# Designing a minibinder for an ADP-ribosylglycohydrolase

How does a small helical protein grip a surface where charged side chains, aromatic rings and glycine-rich backbone lie side by side? Covering the rings sheds water, but any polar group buried with them needs a new partner. This site, on an ADP-ribosylglycohydrolase from Alphaproteobacteria, sets that problem for a 63-residue minibinder. All structures and binding changes here are computed, not measured in the lab.

Target sequence: MTEQPNDTRHFCPGCGAPQRHFARYPWYFCSSCLETATDAEGKVLVFGNASVSGGLSWGYRDRPGERDSRALEVVCLIGGRPVLVHEARFGGVVAEPIPDRPLLDDKHVVILNRTHRLEDARARLEPVG

Starting binder: MKKEILKILKEIKKDMGSDPKYAELEDDMQDVIEDFEMTGKINLKVIFKKFRRFLKEKYGKLQ

In silico complex, binder last:
Amino acid sequence: MTEQPNDTRHFCPGCGAPQRHFARYPWYFCSSCLETATDAEGKVLVFGNASVSGGLSWGYRDRPGERDSRALEVVCLIGGRPVLVHEARFGGVVAEPIPDRPLLDDKHVVILNRTHRLEDARARLEPVG
Amino acid sequence: MKKEILKILKEIKKDMGSDPKYAELEDDMQDVIEDFEMTGKINLKVIFKKFRRFLKEKYGKLQ
Repeated sequence: MTEQPNDTRHFCPGCGAPQRHFARYPWYFCSSCLETATDAEGKVLVFGNASVSGGLSWGYRDRPGERDSRALEVVCLIGGRPVLVHEARFGGVVAEPIPDRPLLDDKHVVILNRTHRLEDARARLEPVG
Repeated sequence: MKKEILKILKEIKKDMGSDPKYAELEDDMQDVIEDFEMTGKINLKVIFKKFRRFLKEKYGKLQ
């Protein structure tokens, strides 16, 4: 089944707020929910672009001097739910529920929603600048 | 400034739509518009790389 083009409403899976529907990301989380994303220990994450040429970066809100800019996919938590965070094709950061399909290879995927993976994930963080 | 950027992107898409050889590129420009509407961001390097041929042909001299 296909949705009609230009559907006017979608609801954020995190908070239920109405937002515009986009068929390529039918279950995207709103920006407010993305700002609440955490690792398995509840530490708040920040996301952005790795450079002016795009890419994904992630780090901790309370440690703004350190980022990992080599990941393409980050698995973390929004409201306790596992989510996949990645770059949209033409720019910007998107969070959506974990898809049923396999994730990218280990060097491009960072797992933050499982406590035993945090040490390796945090080892990727490098000083900014 | 979001409204002005959207207007420019839609004008570029309209220019692509006037020539059937850009039909696939026009579809990609619609995806650019949607990504910008959703995230508020544009990756200019990806856009210029993807649309380089169209931009050269539209704004450069053609034989």

Each mutant is built on and compared with the incumbent, the best design so far. Substituted positions always belong to the binder.

## E to N at position 34, K to R at position 41

Binder E34, in helix 2, lies against target F22 and forms a salt bridge with target R24. Loop residue K41 touches target G92. Is this mutant predicted to bind worse than the starting design?

Yes, far worse, and it finds no reliable placement. Neutral asparagine cannot keep the salt bridge, a plausible cause, though either substitution could be responsible.

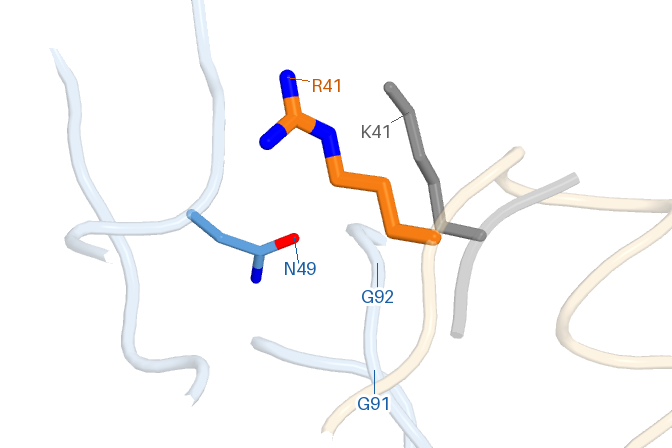
K to R at position 41, with the old side chain gray, the new one orange, and target N49, G91 and G92 blue. These views use one predicted model apiece and draw its polar contacts as dashes; the text counts only contacts that most of the models share.

## D to K at position 28, V to M at position 32, D to Q at position 35

Along helix 2, D28 pairs with target R89 and V32 touches target F90. D35 pairs with target R24, contacts target A88 and F90, and hydrogen-bonds to the latter's backbone. Would these substitutions make the modelled complex more or less stable?

Much less stable, with no dependable binding mode. Removing two acids and adding a lysine probably spoils the charge match with the target's arginines.

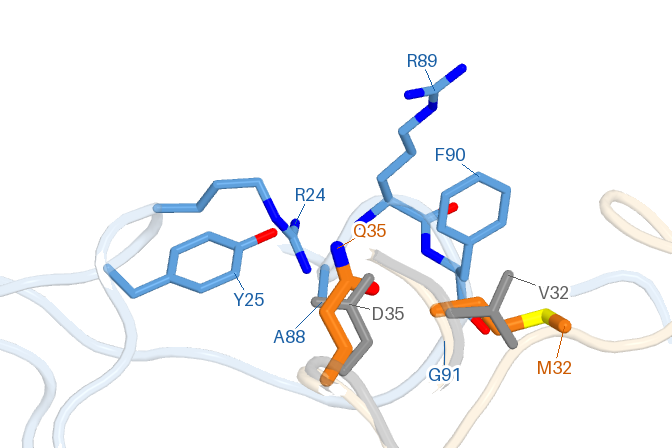
D to Q at position 35 and V to M at position 32, overlaid on the earlier pose near target R24, R89 and F90.

## T to M at position 39, K to V at position 45, K to D at position 50

T39 hydrogen-bonds to the target's G91 backbone and touches its G92. In helix 3, K45 meets target S53, and K50 sits near the like charge of target R89. Is any binding penalty predicted?

Yes, a large one, and the binder's placement becomes uncertain. An acid near target R89 looks reasonable, so the lost threonine hydroxyl is a suspect, but the effects cannot be separated.

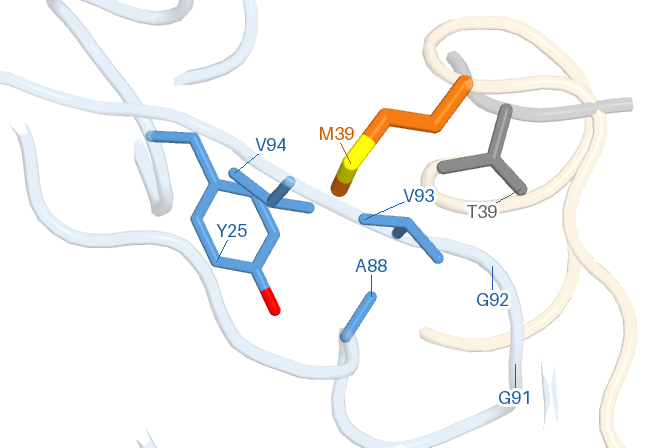
T to M at position 39, overlaid on the earlier pose near target G91, G92 and V94.

## V to K at position 46

V46, in helix 3, rests against target F90. Does lysine improve predicted recognition of the target?

Yes, recognition improves, and this mutant becomes the incumbent. K46 still touches target F90, adding a salt bridge to target E87 and a hydrogen bond to the target's R89 backbone. Binder K50 now reaches target F90, while binder D35 loses its packing there and binder T39 its hydrogen bond. Lysine likely suits this spot because its long hydrocarbon stem can pass the ring and deliver a charge to the acid.

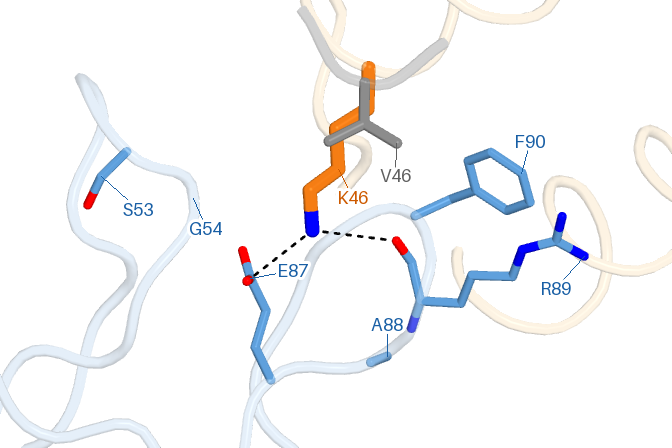
V to K at position 46, with target E87, R89 and F90.

## M to I at position 16, D to S at position 35

M16, in helix 1, has no lasting target contact. D35 pairs with target R24 and bonds to the target backbone at R89 and F90. Would predicted binding suffer?

Yes, it would. S35 instead touches target F22 and bonds to the target's G91 backbone. Binder D31 loses a hydrogen bond to target R24, and binder E34 its salt bridge, suggesting that D35 organizes its neighbors around that arginine.

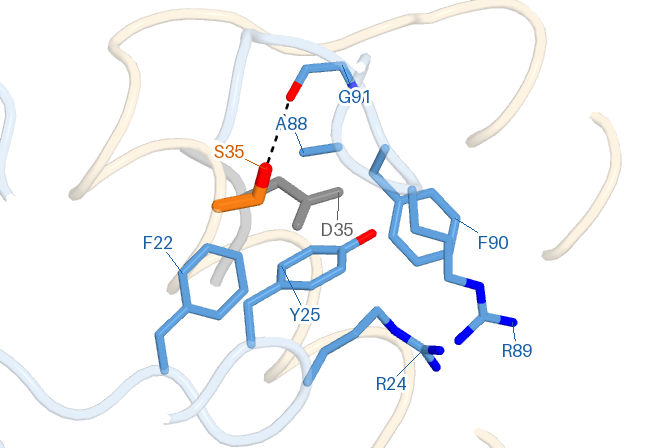
D to S at position 35, with target F22, R24 and G91.

## D to K at position 28, V to K at position 32, E to Q at position 37

D28 pairs with target R89, V32 touches target F90, and E37 pairs with target R20 while contacting target F22. Is this mutant expected to bind worse than the incumbent?

Yes, far worse, with no trustworthy docking. Helix 2 loses two acids and gains two lysines, which the target's arginines probably repel.

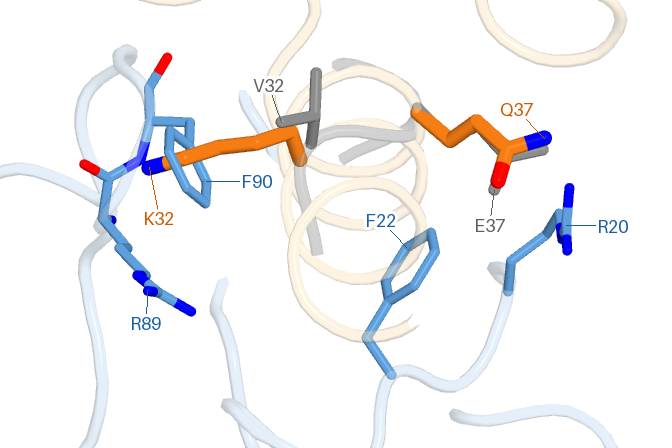
E to Q at position 37 and V to K at position 32, overlaid on the earlier pose near target R20, F22, R89 and F90.

## D to V at position 31, D to F at position 35

D31 forms salt bridges with target R24 and R89, while D35 engages target R24 and nearby backbone. With hydrophobic replacements, would the computed complex be more or less stable?

Far less stable, and no clear arrangement emerges. Although aromatic rings lie nearby, neither new side chain can satisfy an arginine or a backbone amide, which likely explains the loss.

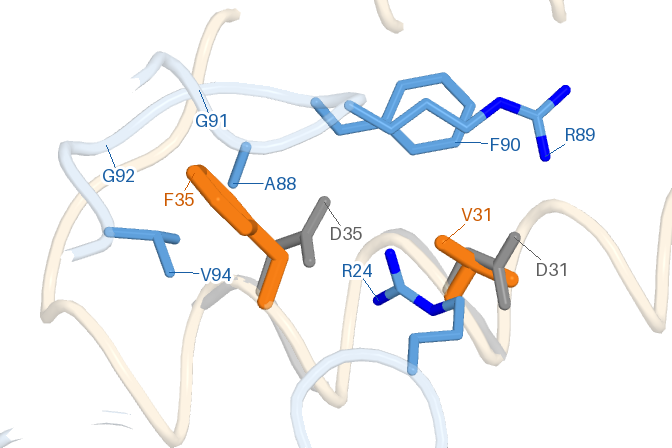
D to F at position 35 and D to V at position 31, overlaid on the earlier pose near target R24, R89 and F90.

## M to L at position 38, I to L at position 42

M38 nestles against target F22, Y25, Y28 and V94, while loop residue I42 grazes target F90. Do the leucines carry any predicted binding penalty?

None; they bring a gain, and both join the incumbent. L38 keeps the aromatic contacts but leaves target V94, and L42 only brushes target F90 and G91. Binder D35 gains a hydrogen bond to target Y25 and packs against target F90 again, and binder T39 recovers its backbone bond. The shorter side chain at 38 may let helix 2 seat better, though neither substitution is tested alone.

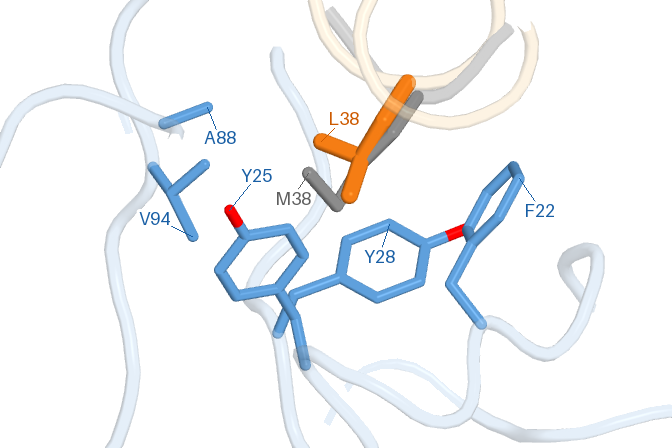
M to L at position 38, with target F22, Y25, Y28 and V94.

## T to I at position 39, N to M at position 43

T39 bonds to the target's G91 backbone. Loop residue N43 hydrogen-bonds to target E87 and the target backbone at S53 and F90. Do these substitutions improve modelled recognition?

No, recognition worsens sharply, leaving the binding geometry unresolved. Both replacements give up side-chain hydrogen bonds that probably position this end of helix 2 and its loop.

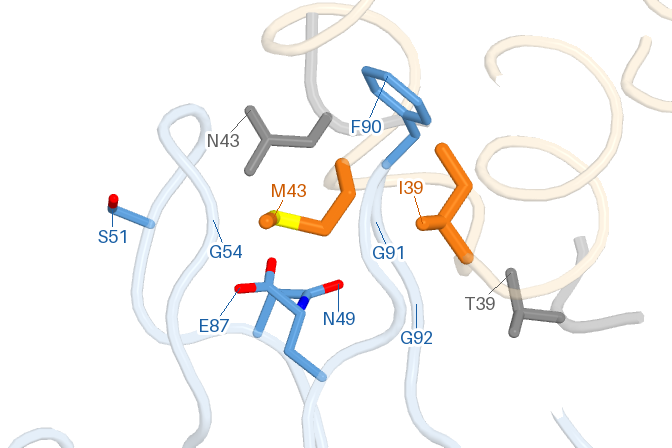
N to M at position 43 and T to I at position 39, overlaid on the earlier pose near target E87, F90 and G91.

## M to S at position 1, G to K at position 17

Neither M1, at the chain's start, nor G17, in helix 1, touches the target consistently. Would computed binding suffer from replacing them?

No, it would actually improve, and both substitutions carry forward. Neither new residue makes a lasting contact, so the interface offers no explanation. Replacing a flexible glycine might steady helix 1.

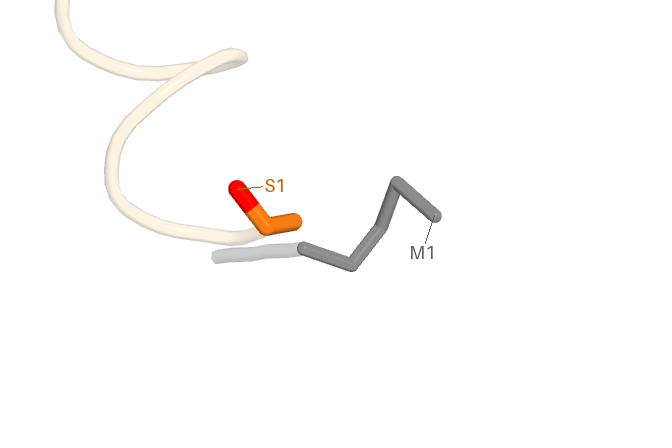
M to S at position 1, with no target residue close enough to draw.

## D to H at position 31

D31 pairs with target R24 and R89 and lies against target F90. Is the histidine mutant predicted to bind worse than the incumbent?

Yes, worse. H31 hydrogen-bonds to target R24 and Y25 and contacts target R89 and F90, but the salt bridges disappear, as does binder K46's backbone bond. Extra packing apparently cannot replace the negative charge.

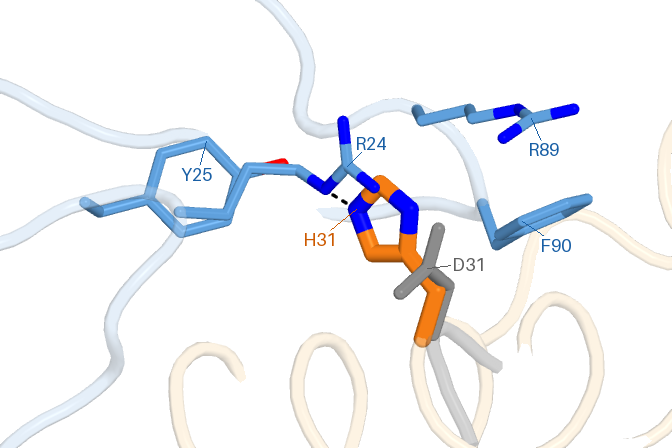
D to H at position 31, with target R24, Y25, R89 and F90.

## D to Y at position 35, K to E at position 46

D35 links target R24, Y25 and nearby backbone, while K46 pairs with target E87. Would the modelled complex become more or less stable?

Much less stable, without a credible placement. Tyrosine may crowd the aspartate's niche, and glutamate would face a like charge; either could be enough.

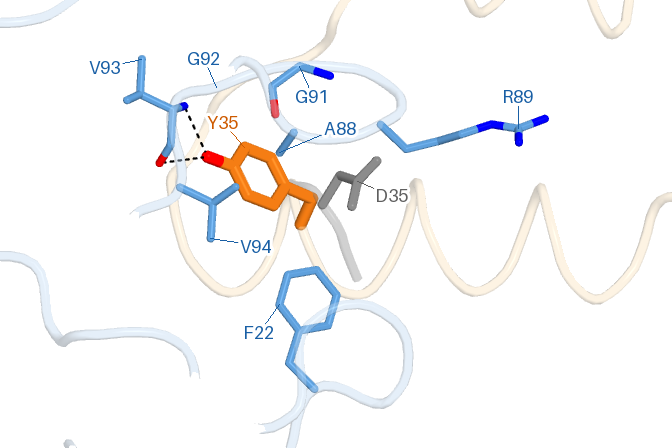
D to Y at position 35, with target F22, A88, R89 and G91.

## K to L at position 41, I to F at position 47

K41 touches target G92, and I47, in helix 3, leans on target F90. Does this pair confer better predicted recognition?

No; recognition is about the same, and the incumbent stays. L41 keeps the glycine contact, suggesting it needs no charge, while F47 only skims target F90 despite its size.

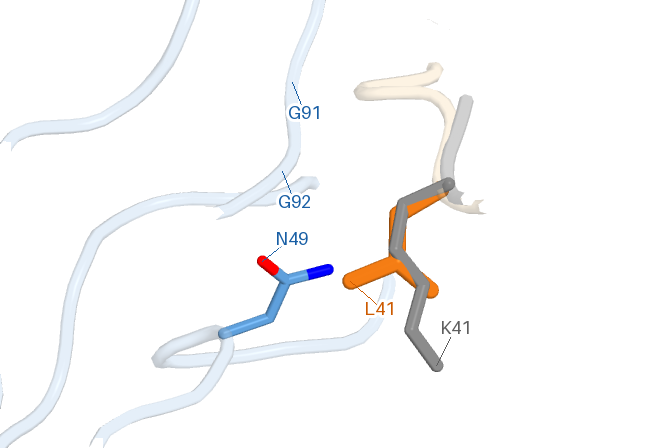
K to L at position 41, with target N49, G91 and G92.

## E to K at position 11, K to S at position 41, R to D at position 53

K41 rests on target G92, whereas binder E11 and R53, in helices 1 and 3, lack persistent contacts. Would predicted binding suffer?

No, it would improve, making this the incumbent. S41 lightly brushes target N49 and F90 through G92. Binder N43 gains contact with target G54, while binder K46 loses its backbone bond. A smaller residue may help the loop settle, but the two charge reversals could also contribute.

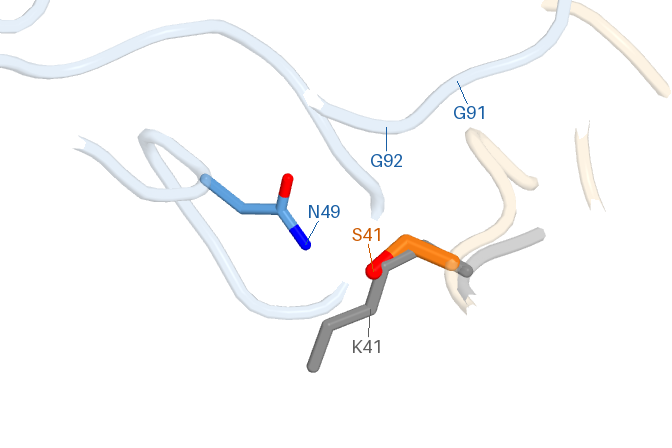
K to S at position 41, with target N49, G91 and G92.

## E to D at position 34, D to N at position 35, K to S at position 46

E34 and D35 both pair with target R24, and K46 with target E87. Is this mutant expected to bind worse than the incumbent?

Yes, far worse. D34 retains only target F22, N35 touches target F22 and F90 and bonds to nearby backbone, and S46 hardly reaches the target. Binder L38 also slips off target Y25. None of the new residues keeps its salt bridge, which suggests that reach matters along with charge.

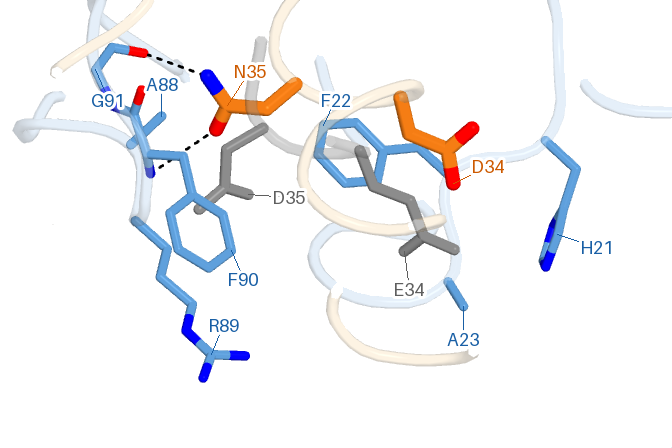
D to N at position 35 and E to D at position 34, with target F22, F90 and G91.

## N to L at position 43, K to V at position 46

Both residues engage target E87, N43 through a hydrogen bond and K46 through a salt bridge. Is there any computed binding penalty?

Yes, there is. L43 keeps its main-chain bond to target F90 and contacts target N49, V52 and G91, while V46 meets target S53 and F90. The added packing seemingly fails to repay leaving target E87 without these partners.

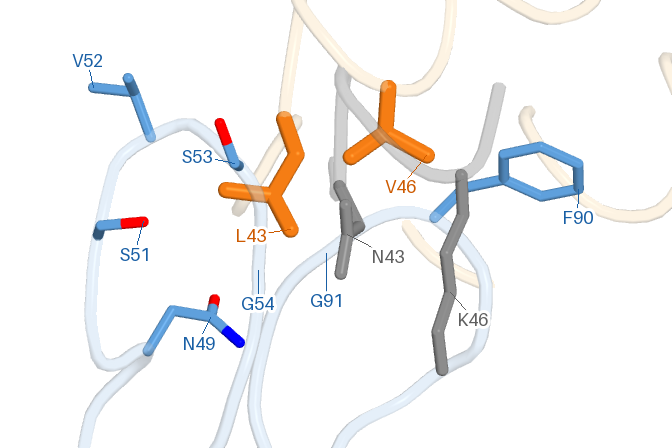
N to L at position 43 and K to V at position 46, with target N49, V52, S53 and F90.

## What does this target want from a binder?

The best design overall carries S1, K11, K17, L38, S41, L42, K46 and D53. It is predicted to bind far better than the start, with a confidently modelled interface.

Final binder: SKKEILKILKKIKKDMKSDPKYAELEDDMQDVIEDFELTGSLNLKKIFKKFRDFLKEKYGKLQ

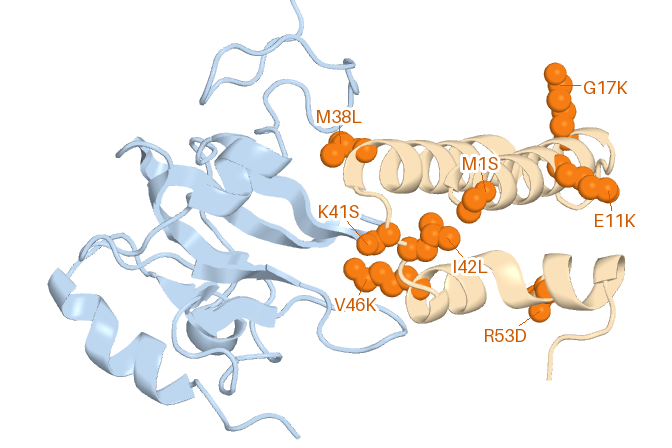
The final complex, with the target pale blue, the binder pale orange, and side chains that differ from the start as orange spheres.

The predictions favor an acidic face on helix 2, where binder D28, D31, E34, D35 and E37 meet target R20, R24 and R89. Only D31 is tested alone, but every mutant replacing D35 also fares worse. Binder K46 supplies the opposite charge for target E87, the one gain traced to a single substitution.

Around these charges, the favored design places binder L38 against target F22, Y25 and Y28, and surrounds target F90 with binder V32, I47, K50 and F51. It keeps small hydrogen-bonding side chains at binder T39 and N43, while position 41 appears more tolerant. The predictions argue against putting lysines on the acidic face, neutralizing its aspartates, or trading polar partners for hydrophobic bulk.